# A nanobody interface on a BrnT family toxin

A helical phenylalanine near the C-terminus of the target, a BrnT family toxin, sits where the framework and CDR3 of the starting nanobody meet. Beside it, the toxin's strands present hydrophobic side chains bordered by charged ones. All structures and binding outcomes here are computed, and none is measured.

Target sequence: MKIEFDEEKRQRTLADRGLDFADATLVFDGPKFTVLDDREDYGEERFLTLGYLGDRLVAIIWTPRGAARRVISMRKCIDRERRKFRRFVGRSG

Starting binder: QVQLVESGGGLVQPGGSLRLSCAASGFTFSSYSMTWVRQAPGKGPEWIAVIFASGLIDRTDSTKGRFTISRDNAKNTLYLQMTSLKPEDTALYYCAKYTAYDNGSEYRGPGTQVTVSS

Folding the sequences together gives this model.
């Protein structure tokens, strides 16, 4: 799976949160749960994937770019997202 | 009212195939993401796959290459094609309509039982 991102935003997110956009494939290739991010009209389809990066449960906002996924944001999950993840993803992951 | 009804489950031998269907009514099916989830006896639920309104698919790695989600918007029907079935695939399979980031509401069907005899 190919990943795209803005390099400057990658560096800021790594510095501010300790999360690296370049590691997104580890999340996408593991136990995960993906929904449409319909909280706002972004002018494009955006998706939210919840999954593990190491032992941290993270949320990735992304959008399709042909065969690639463009990573827009990566952060720790909030409590509501953790509960939704457990509801749809079993413990075997 | 939203209604989802799964079918196509049953008893199958290891290595066999099944096609599950989920008939949907009470909403504009073509506008929503749809998922398959399974739950084995005594275990938590396991998300299998999602198909978005755009036709984009995301799926779990644990069934990699064996299960294929699809939809027919003209028939308001979601499908799960399962192949190379194993005893560990034995579970109740149900479909769900996503409402992302609302008050946690989800709509799911009662499920269809798949049993893979060892």
């Amino acid at each position: 799976m190919k990943i795209e991102f803005d390099e400057e935003k990658r560096q800021r997110t790594l510095a501010d949160r300790g999360l690296d956009f370049a590691d997104a494939t580890l999340v996408f290739d593991g136990p995960k749960f993906t929904v449409l991010d319909d909280r706002e009209d972004y002018g494009e389809e955006r998706f939210l994937t919840l999954g593990y990066l190491g032992d941290r449960l993270v949320a990735i906002i992304w959008t399709p770019r042909g065969a690639a996924r463009r990573v827009i944001s990566m952060r720790k999950c909030i409590d509501r997202e953790r509960r939704k993840f457990r509801r749809f993803v079993g413990r075997s992951g | 009212q939203v209604q989802l009804v799964e079918s196509g489950g049953g008893l199958v031998q290891p290595g066999g195939s099944l096609r599950l269907s989920c008939a949907a009514s009470g909403f504009t099916f073509s506008s929503y993401s749809m998922t398959w989830v399974r739950q084995a006896p005594g275990k938590g639920p396991e998300w299998i796959a999602v198909i978005f309104a755009s036709g984009l698919i995301d799926r779990t790695d644990s069934t990699k290459g064996r299960f294929t989600i699809s939809r027919d918007n003209a028939k308001n029907t979601l499908y799960l094609q399962m192949t190379s079935l194993k005893p560990e695939d034995t579970a109740l399979y149900y479909c769900a309509k996503y409402t992302a980031y609302d008050n946690g509401s989800e709509y799911r069907g009662p499920g269809t039982q798949v049993t893979v005899s060892s």

Numbering runs sequentially along each chain and follows no antibody scheme. Toxin residues are labelled as such, and all others belong to the binder.

## CDR3 between the helix and the strands

Round 1 combines Y98W and Y101S. Y98 lies against toxin F33, V35 and F88, while Y101 rests on toxin R39. Relative to the starting design, the pair is predicted to be highly beneficial for binding, and it becomes the running best.

W98 keeps the hydrophobic contacts and adds toxin K84. S101 hydrogen-bonds to toxin D38 through both backbone and side chain, and T99 now reaches toxin L36. A small polar residue may suit this acidic loop better than a ring does, although the two substitutions cannot be credited separately.

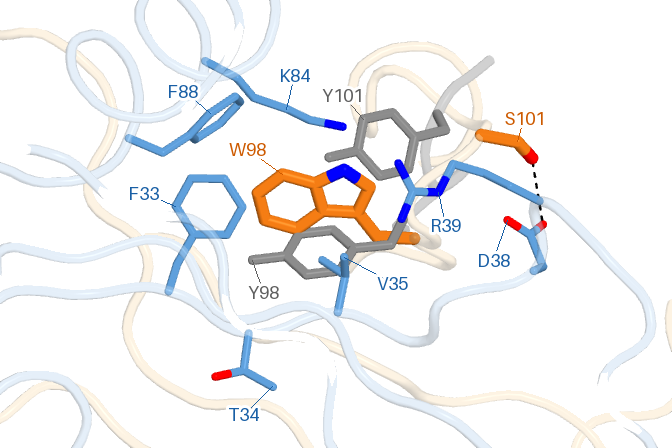
Y98W and Y101S near toxin F33, V35, D38, R39 and F88, with old side chains in gray, new ones in orange and toxin residues in blue. In every panel, a dashed line is a polar contact in that particular model; the description keeps to bonds found in a majority of the models.

## Polar positions in CDR2 and CDR3

Round 2 introduces S54Y in CDR2 and D102A in CDR3. S54 grazes toxin E45, and the D102 backbone hydrogen-bonds to toxin K84. With these substitutions, the modelled hold on the target loosens sharply, and neither is kept. The variant has no reliable placement, so its contacts cannot explain the loss. Crowding by the tyrosine is one possibility.

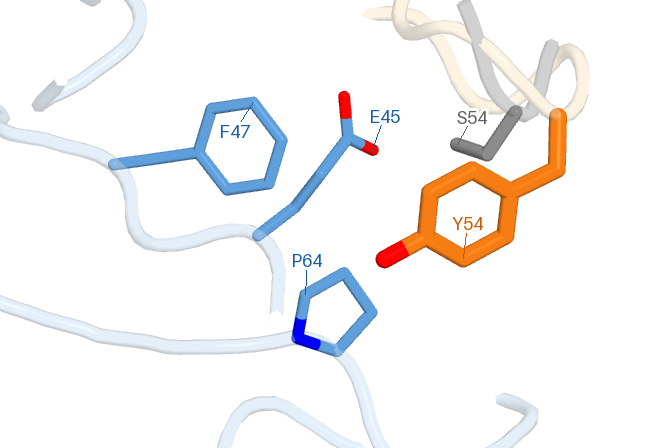
S54Y beside toxin E45, F47 and P64.

Round 3 pairs D58Q with N103W. In CDR2, D58 forms salt bridges with toxin K32 and R69 and a hydrogen bond with toxin T34, while N103 in CDR3 only brushes toxin K84. The change seems to hurt predicted binding severely and is dropped. The bound arrangement is uncertain. Removing a negative charge from between two basic residues is a plausible cost, but the bulky tryptophan may contribute.

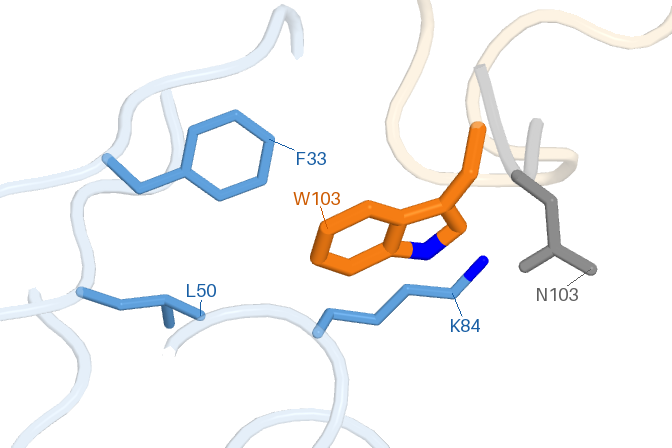
N103W with toxin F33, L50 and K84.

## CDR3 along the acidic loop, with CDR1

Round 4 tests A100T alone. A100 makes a main-chain hydrogen bond with toxin L36 and touches toxin R39. Binding is expected to decrease relative to the running best, so alanine stays.

T100 preserves the main-chain bond, adds hydrogen bonds to toxin D37 and D38, and meets toxin L48, while W98 loses toxin K84. The extra contacts do not account for the decline. A branched side chain may fit poorly here and displace the loop.

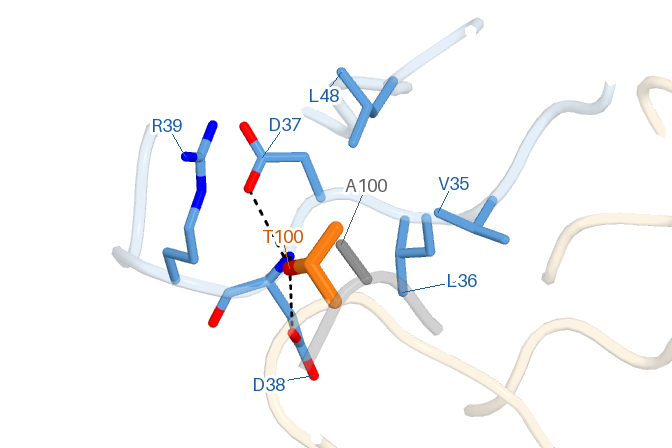
A100T among toxin L36, D37, D38, R39 and L48.

Round 5 makes T99K. T99 contacts toxin L36 and D38 and hydrogen-bonds to the latter. The substitution is predicted to be detrimental to binding and is set aside. K99 forms a salt bridge with toxin D38 but no longer touches toxin L36. Charge pairing by a long, flexible side chain apparently does not replace the compact fit of threonine.

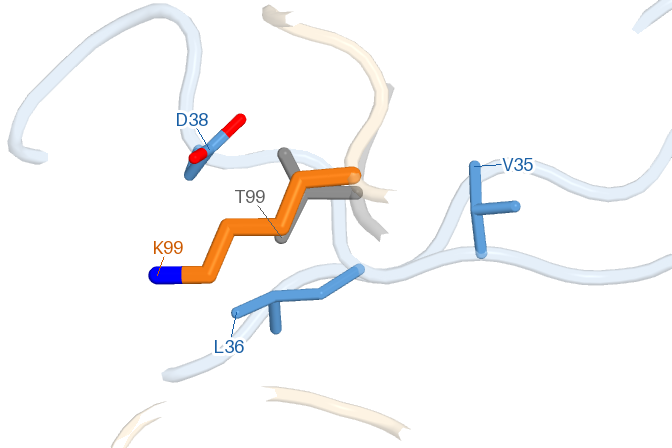
T99K next to toxin V35, L36 and D38.

Round 6 combines S33M in CDR1 with S101I. S33 lightly touches toxin L36, and S101 hydrogen-bonds to toxin D38. With this pair, the computed hold on the target loosens, and both serines remain.

M33 meets toxin V35, and I101 lies against toxin F33, L48, L50, E81 and K84. D102 and E106 gain salt bridges to toxin R80 and R87, respectively. However, positions 99 and 101 both lose their hydrogen bonds to toxin D38, and T99 leaves toxin L36. CDR3 seems to trade away a useful polar anchor, though the methionine may share the blame.

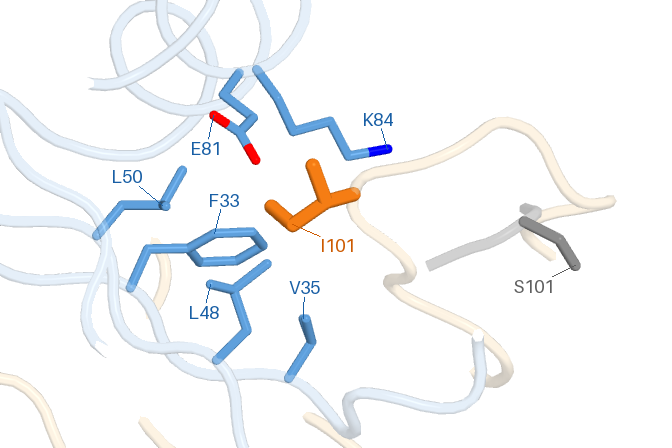
S101I near toxin F33, L48, L50, E81 and K84, with the old binder laid onto the new pose.

Round 7 applies T99L to the threonine that touches toxin L36 and bonds to toxin D38. The change seems to hurt modelled binding and is not retained. L99 still contacts toxin D38, but without the hydrogen bond, and it misses toxin L36. Elsewhere, the A100 backbone gains a bond to toxin D38 and L56 loses toxin W62. Taken with T99K, this suggests a preference for a short side chain bearing a hydroxyl.

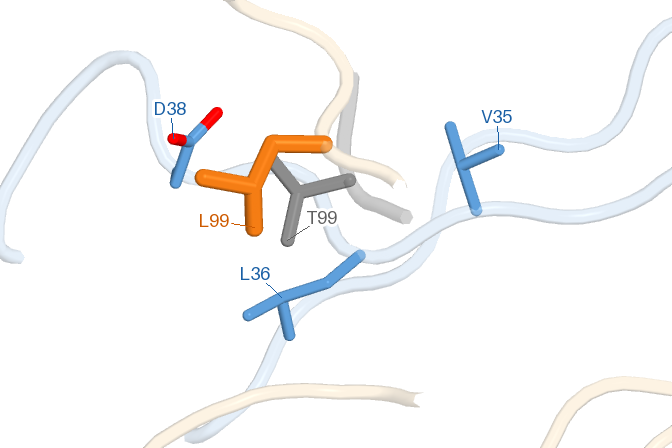
T99L beside toxin V35, L36 and D38.

## CDR2 at the charged patch

Round 8 introduces A53N and D58E. A53 makes marginal contact with toxin E45, and D58 bridges toxin K32 and R69 while bonding to toxin T34. Binding is expected to fall far below that of the running best, which stands.

N53 hydrogen-bonds to toxin E45. E58 keeps its bonds to toxin T34 and R69 but loses the salt bridge to toxin K32. Since the charge is conserved, side-chain length may matter at position 58, although A53N could also be responsible.

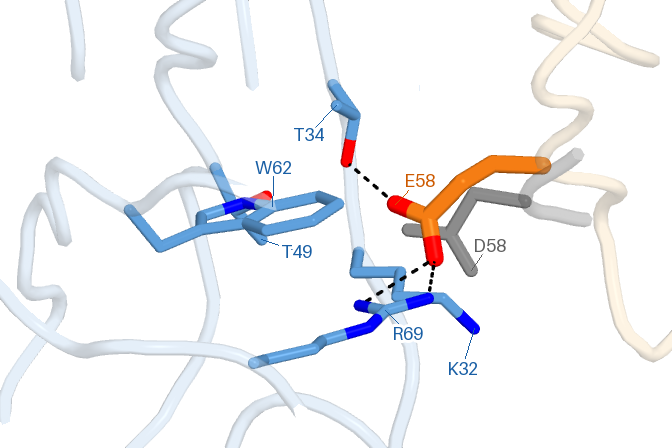
D58E with toxin K32, T34 and R69.

## CDR3 at the hydrophobic patch and the adjoining loop

Round 9 tests W98I. W98 contacts toxin F33, V35, K84 and F88. The substitution is predicted to be beneficial for binding, and I98 joins S101 in the running best.

Of those contacts, I98 keeps only toxin F88, while the T99 backbone gains a hydrogen bond to toxin K84. A smaller aliphatic side chain may let CDR3 settle against the helix more comfortably than an indole does, despite touching less of the target.

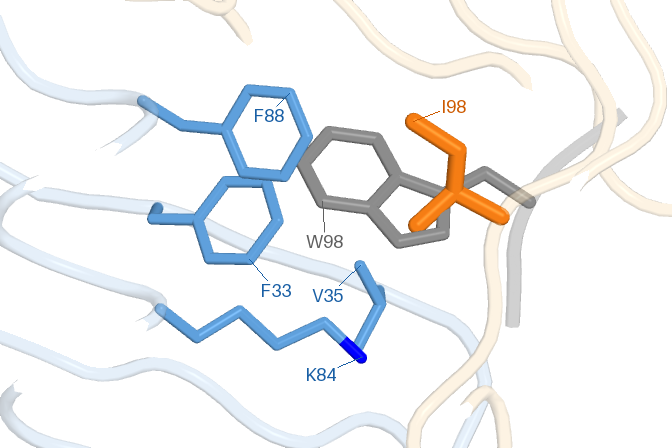
W98I among toxin F33, V35, K84 and F88.

Round 10 pairs I98L with D102N. I98 leans on toxin F88, and the D102 backbone bonds to toxin K84. With both substitutions, the predicted hold on the target is essentially unchanged, and the running best stays.

L98 touches toxin F33, V35 and F88, and N102 preserves the backbone bond. The A100 backbone gains a bond to toxin K84 as N103 loses one to toxin R80. Unless the effects cancel, position 98 appears to accept either aliphatic residue, and position 102 may not need its charge.

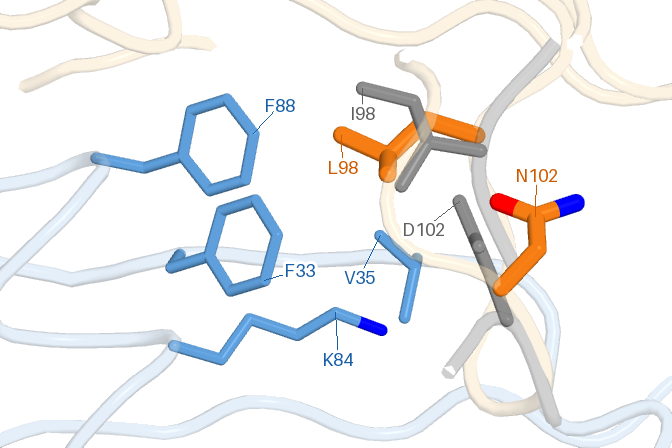
I98L and D102N near toxin F33, V35, K84 and F88.

Round 11 combines A100R and G104R. A100 pairs with the backbone of toxin L36 and touches toxin R39, whereas G104 has no persistent contact. The change seems to hurt computed binding greatly and is discarded.

R100 forms a salt bridge with toxin D37 but brings its positive charge close to toxin R39 and R75. R104 finds no stable partner. Hydrogen bonds from A53 to toxin E45 and from N103 to toxin R80 disappear. Bulk and repulsion at position 100 are likely causes, though its effect is not isolated.

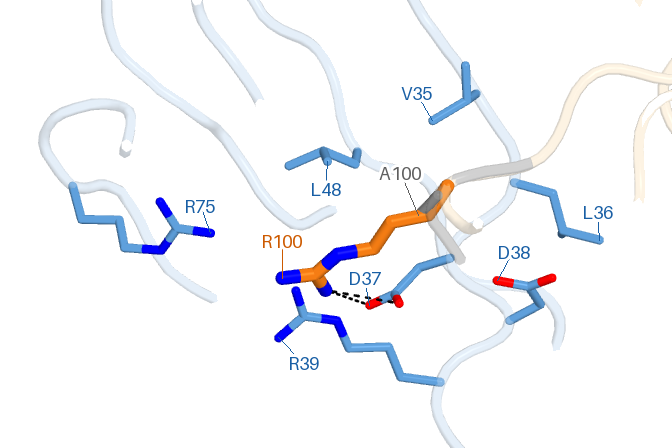
A100R beside toxin L36, D37, R39 and R75.

Round 12 makes A100S and S105G. A100 again starts against toxin L36 and R39, and S105 does not consistently touch the target. Binding is expected to stay about level with the running best, and the pair is not adopted.

S100 retains the main-chain bond and adds hydrogen bonds to toxin D37 and D38, while D61 loses toxin G30 and N103 loses its bond to toxin R80. Alongside the threonine and arginine variants, this suggests that small size matters more here than additional polar contacts.

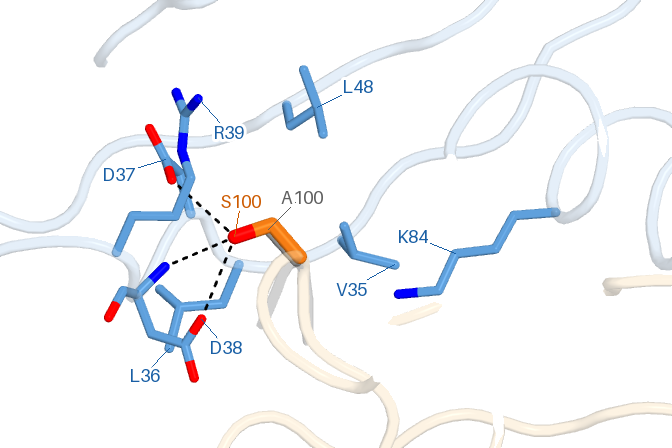
A100S with toxin L36, D37, D38 and R39.

## CDR1 and CDR2 around the strand surface

Round 13 tests S33I, replacing a serine that just reaches toxin L36. The substitution is predicted to be strongly detrimental to binding, so serine remains.

I33 contacts toxin L36 and F47. F52 loses toxin V35 and L36 while gaining toxin W62, and framework V37 loses toxin F88. The isoleucine appears to take space that F52 needs. A size limit at position 33 would also fit the earlier methionine variant.

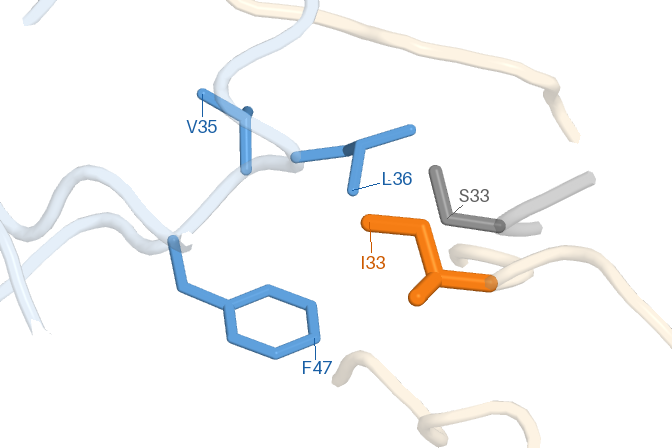
S33I next to toxin V35, L36 and F47.

Round 14 introduces V50N in CDR2, where valine rests against toxin T34. With V50N, the modelled hold on the target loosens, and valine is retained.

N50 hydrogen-bonds to the backbone of toxin T34. CDR3 contacts also shift: A100 and N103 bond to toxin K84 in place of D102, and N103 loses its bond to toxin R80. Framework D61 loses toxin G30. The new bond at position 50 may not repay the cost of removing an amide from water.

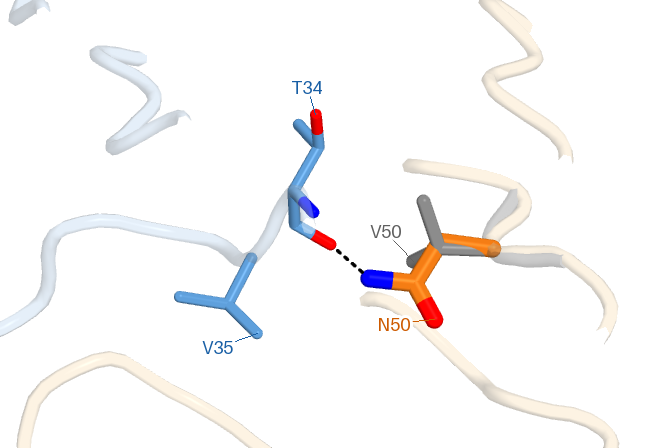
V50N beside toxin T34 and V35.

Round 15 combines D58Y with I98Y, which restores the starting residue at that CDR3 position. D58 engages toxin K32, T34 and R69, and I98 touches toxin F88. Binding is expected to decrease steeply relative to the running best, and neither substitution is carried forward.

No dependable bound structure emerges. Loss of the salt bridges is a likely contributor, in line with the other replacements of D58, but the ring at position 98 may add to the cost.

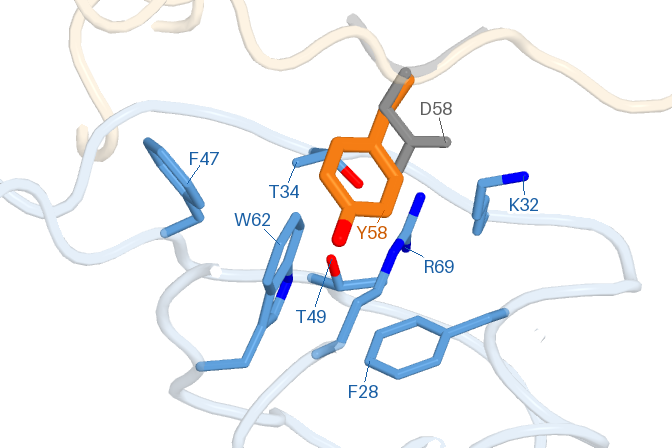
D58Y near toxin K32, T34, W62 and R69, with the variant laid onto the earlier design's pose.

Round 16 makes Y32S in CDR1, where the tyrosine has no sustained target contact. The change seems to help predicted binding, and the variant becomes the running best.

S32 also lacks a lasting contact. Framework P45 gains contact and a main-chain hydrogen bond with toxin G90, and I98 reaches toxin F33. Meanwhile, A53 loses its backbone bond to toxin E45 and D61 loses toxin G30. The benefit is presumably indirect, and the contacts do not establish its cause.

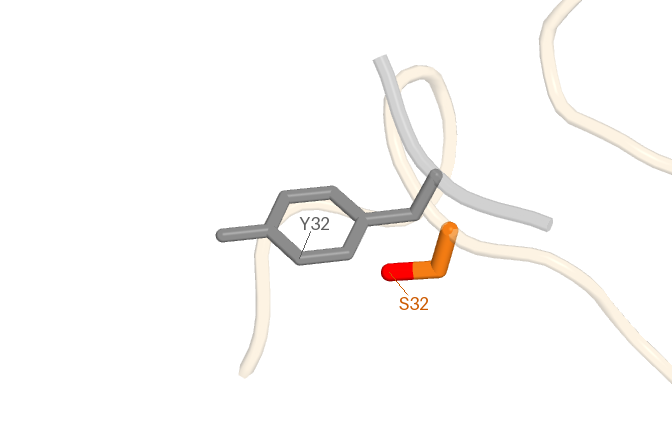
Y32S, with no toxin residue close enough to be drawn.

## What the toxin asks of a binder

The best design overall carries Y32S, Y98I and Y101S. It is predicted to bind far better than the starting design, with a confidently modelled interface.

Final binder: QVQLVESGGGLVQPGGSLRLSCAASGFTFSSSSMTWVRQAPGKGPEWIAVIFASGLIDRTDSTKGRFTISRDNAKNTLYLQMTSLKPEDTALYYCAKITASDNGSEYRGPGTQVTVSS

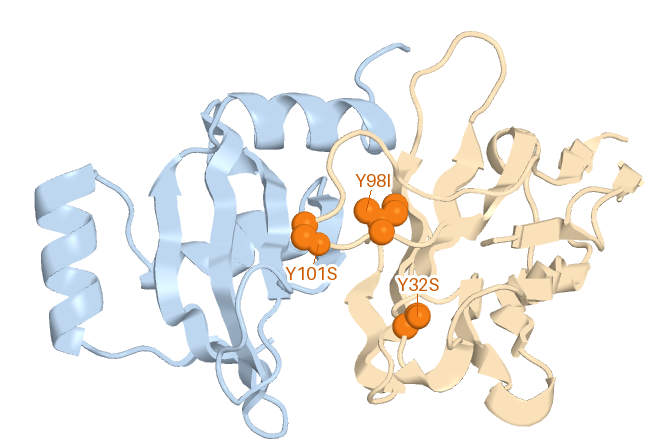
The whole final complex, with the toxin in pale blue, the binder in pale orange and side chains that differ from the start as orange spheres.

The predictions favor a hydrophobic enclosure of toxin F88 by framework V37, P45 and W47 and a medium aliphatic residue at position 98, either isoleucine or probably leucine. Across the strands, they favor nonpolar V50, F52 and L56, with aspartate at position 58 between toxin K32 and R69. Along toxin L36 to R39, they favor short side chains: threonine at 99, alanine or serine at 100, and serine at 101. In CDR1, serine is preferred at both 32 and 33.

They disfavor bulk at positions 33 and 100, longer side chains at 99 and an amide at 50. Replacing D58 also looks costly, although it is only tested alongside other substitutions. On this surface, an added contact often fails to improve predicted binding when it disturbs those already in place.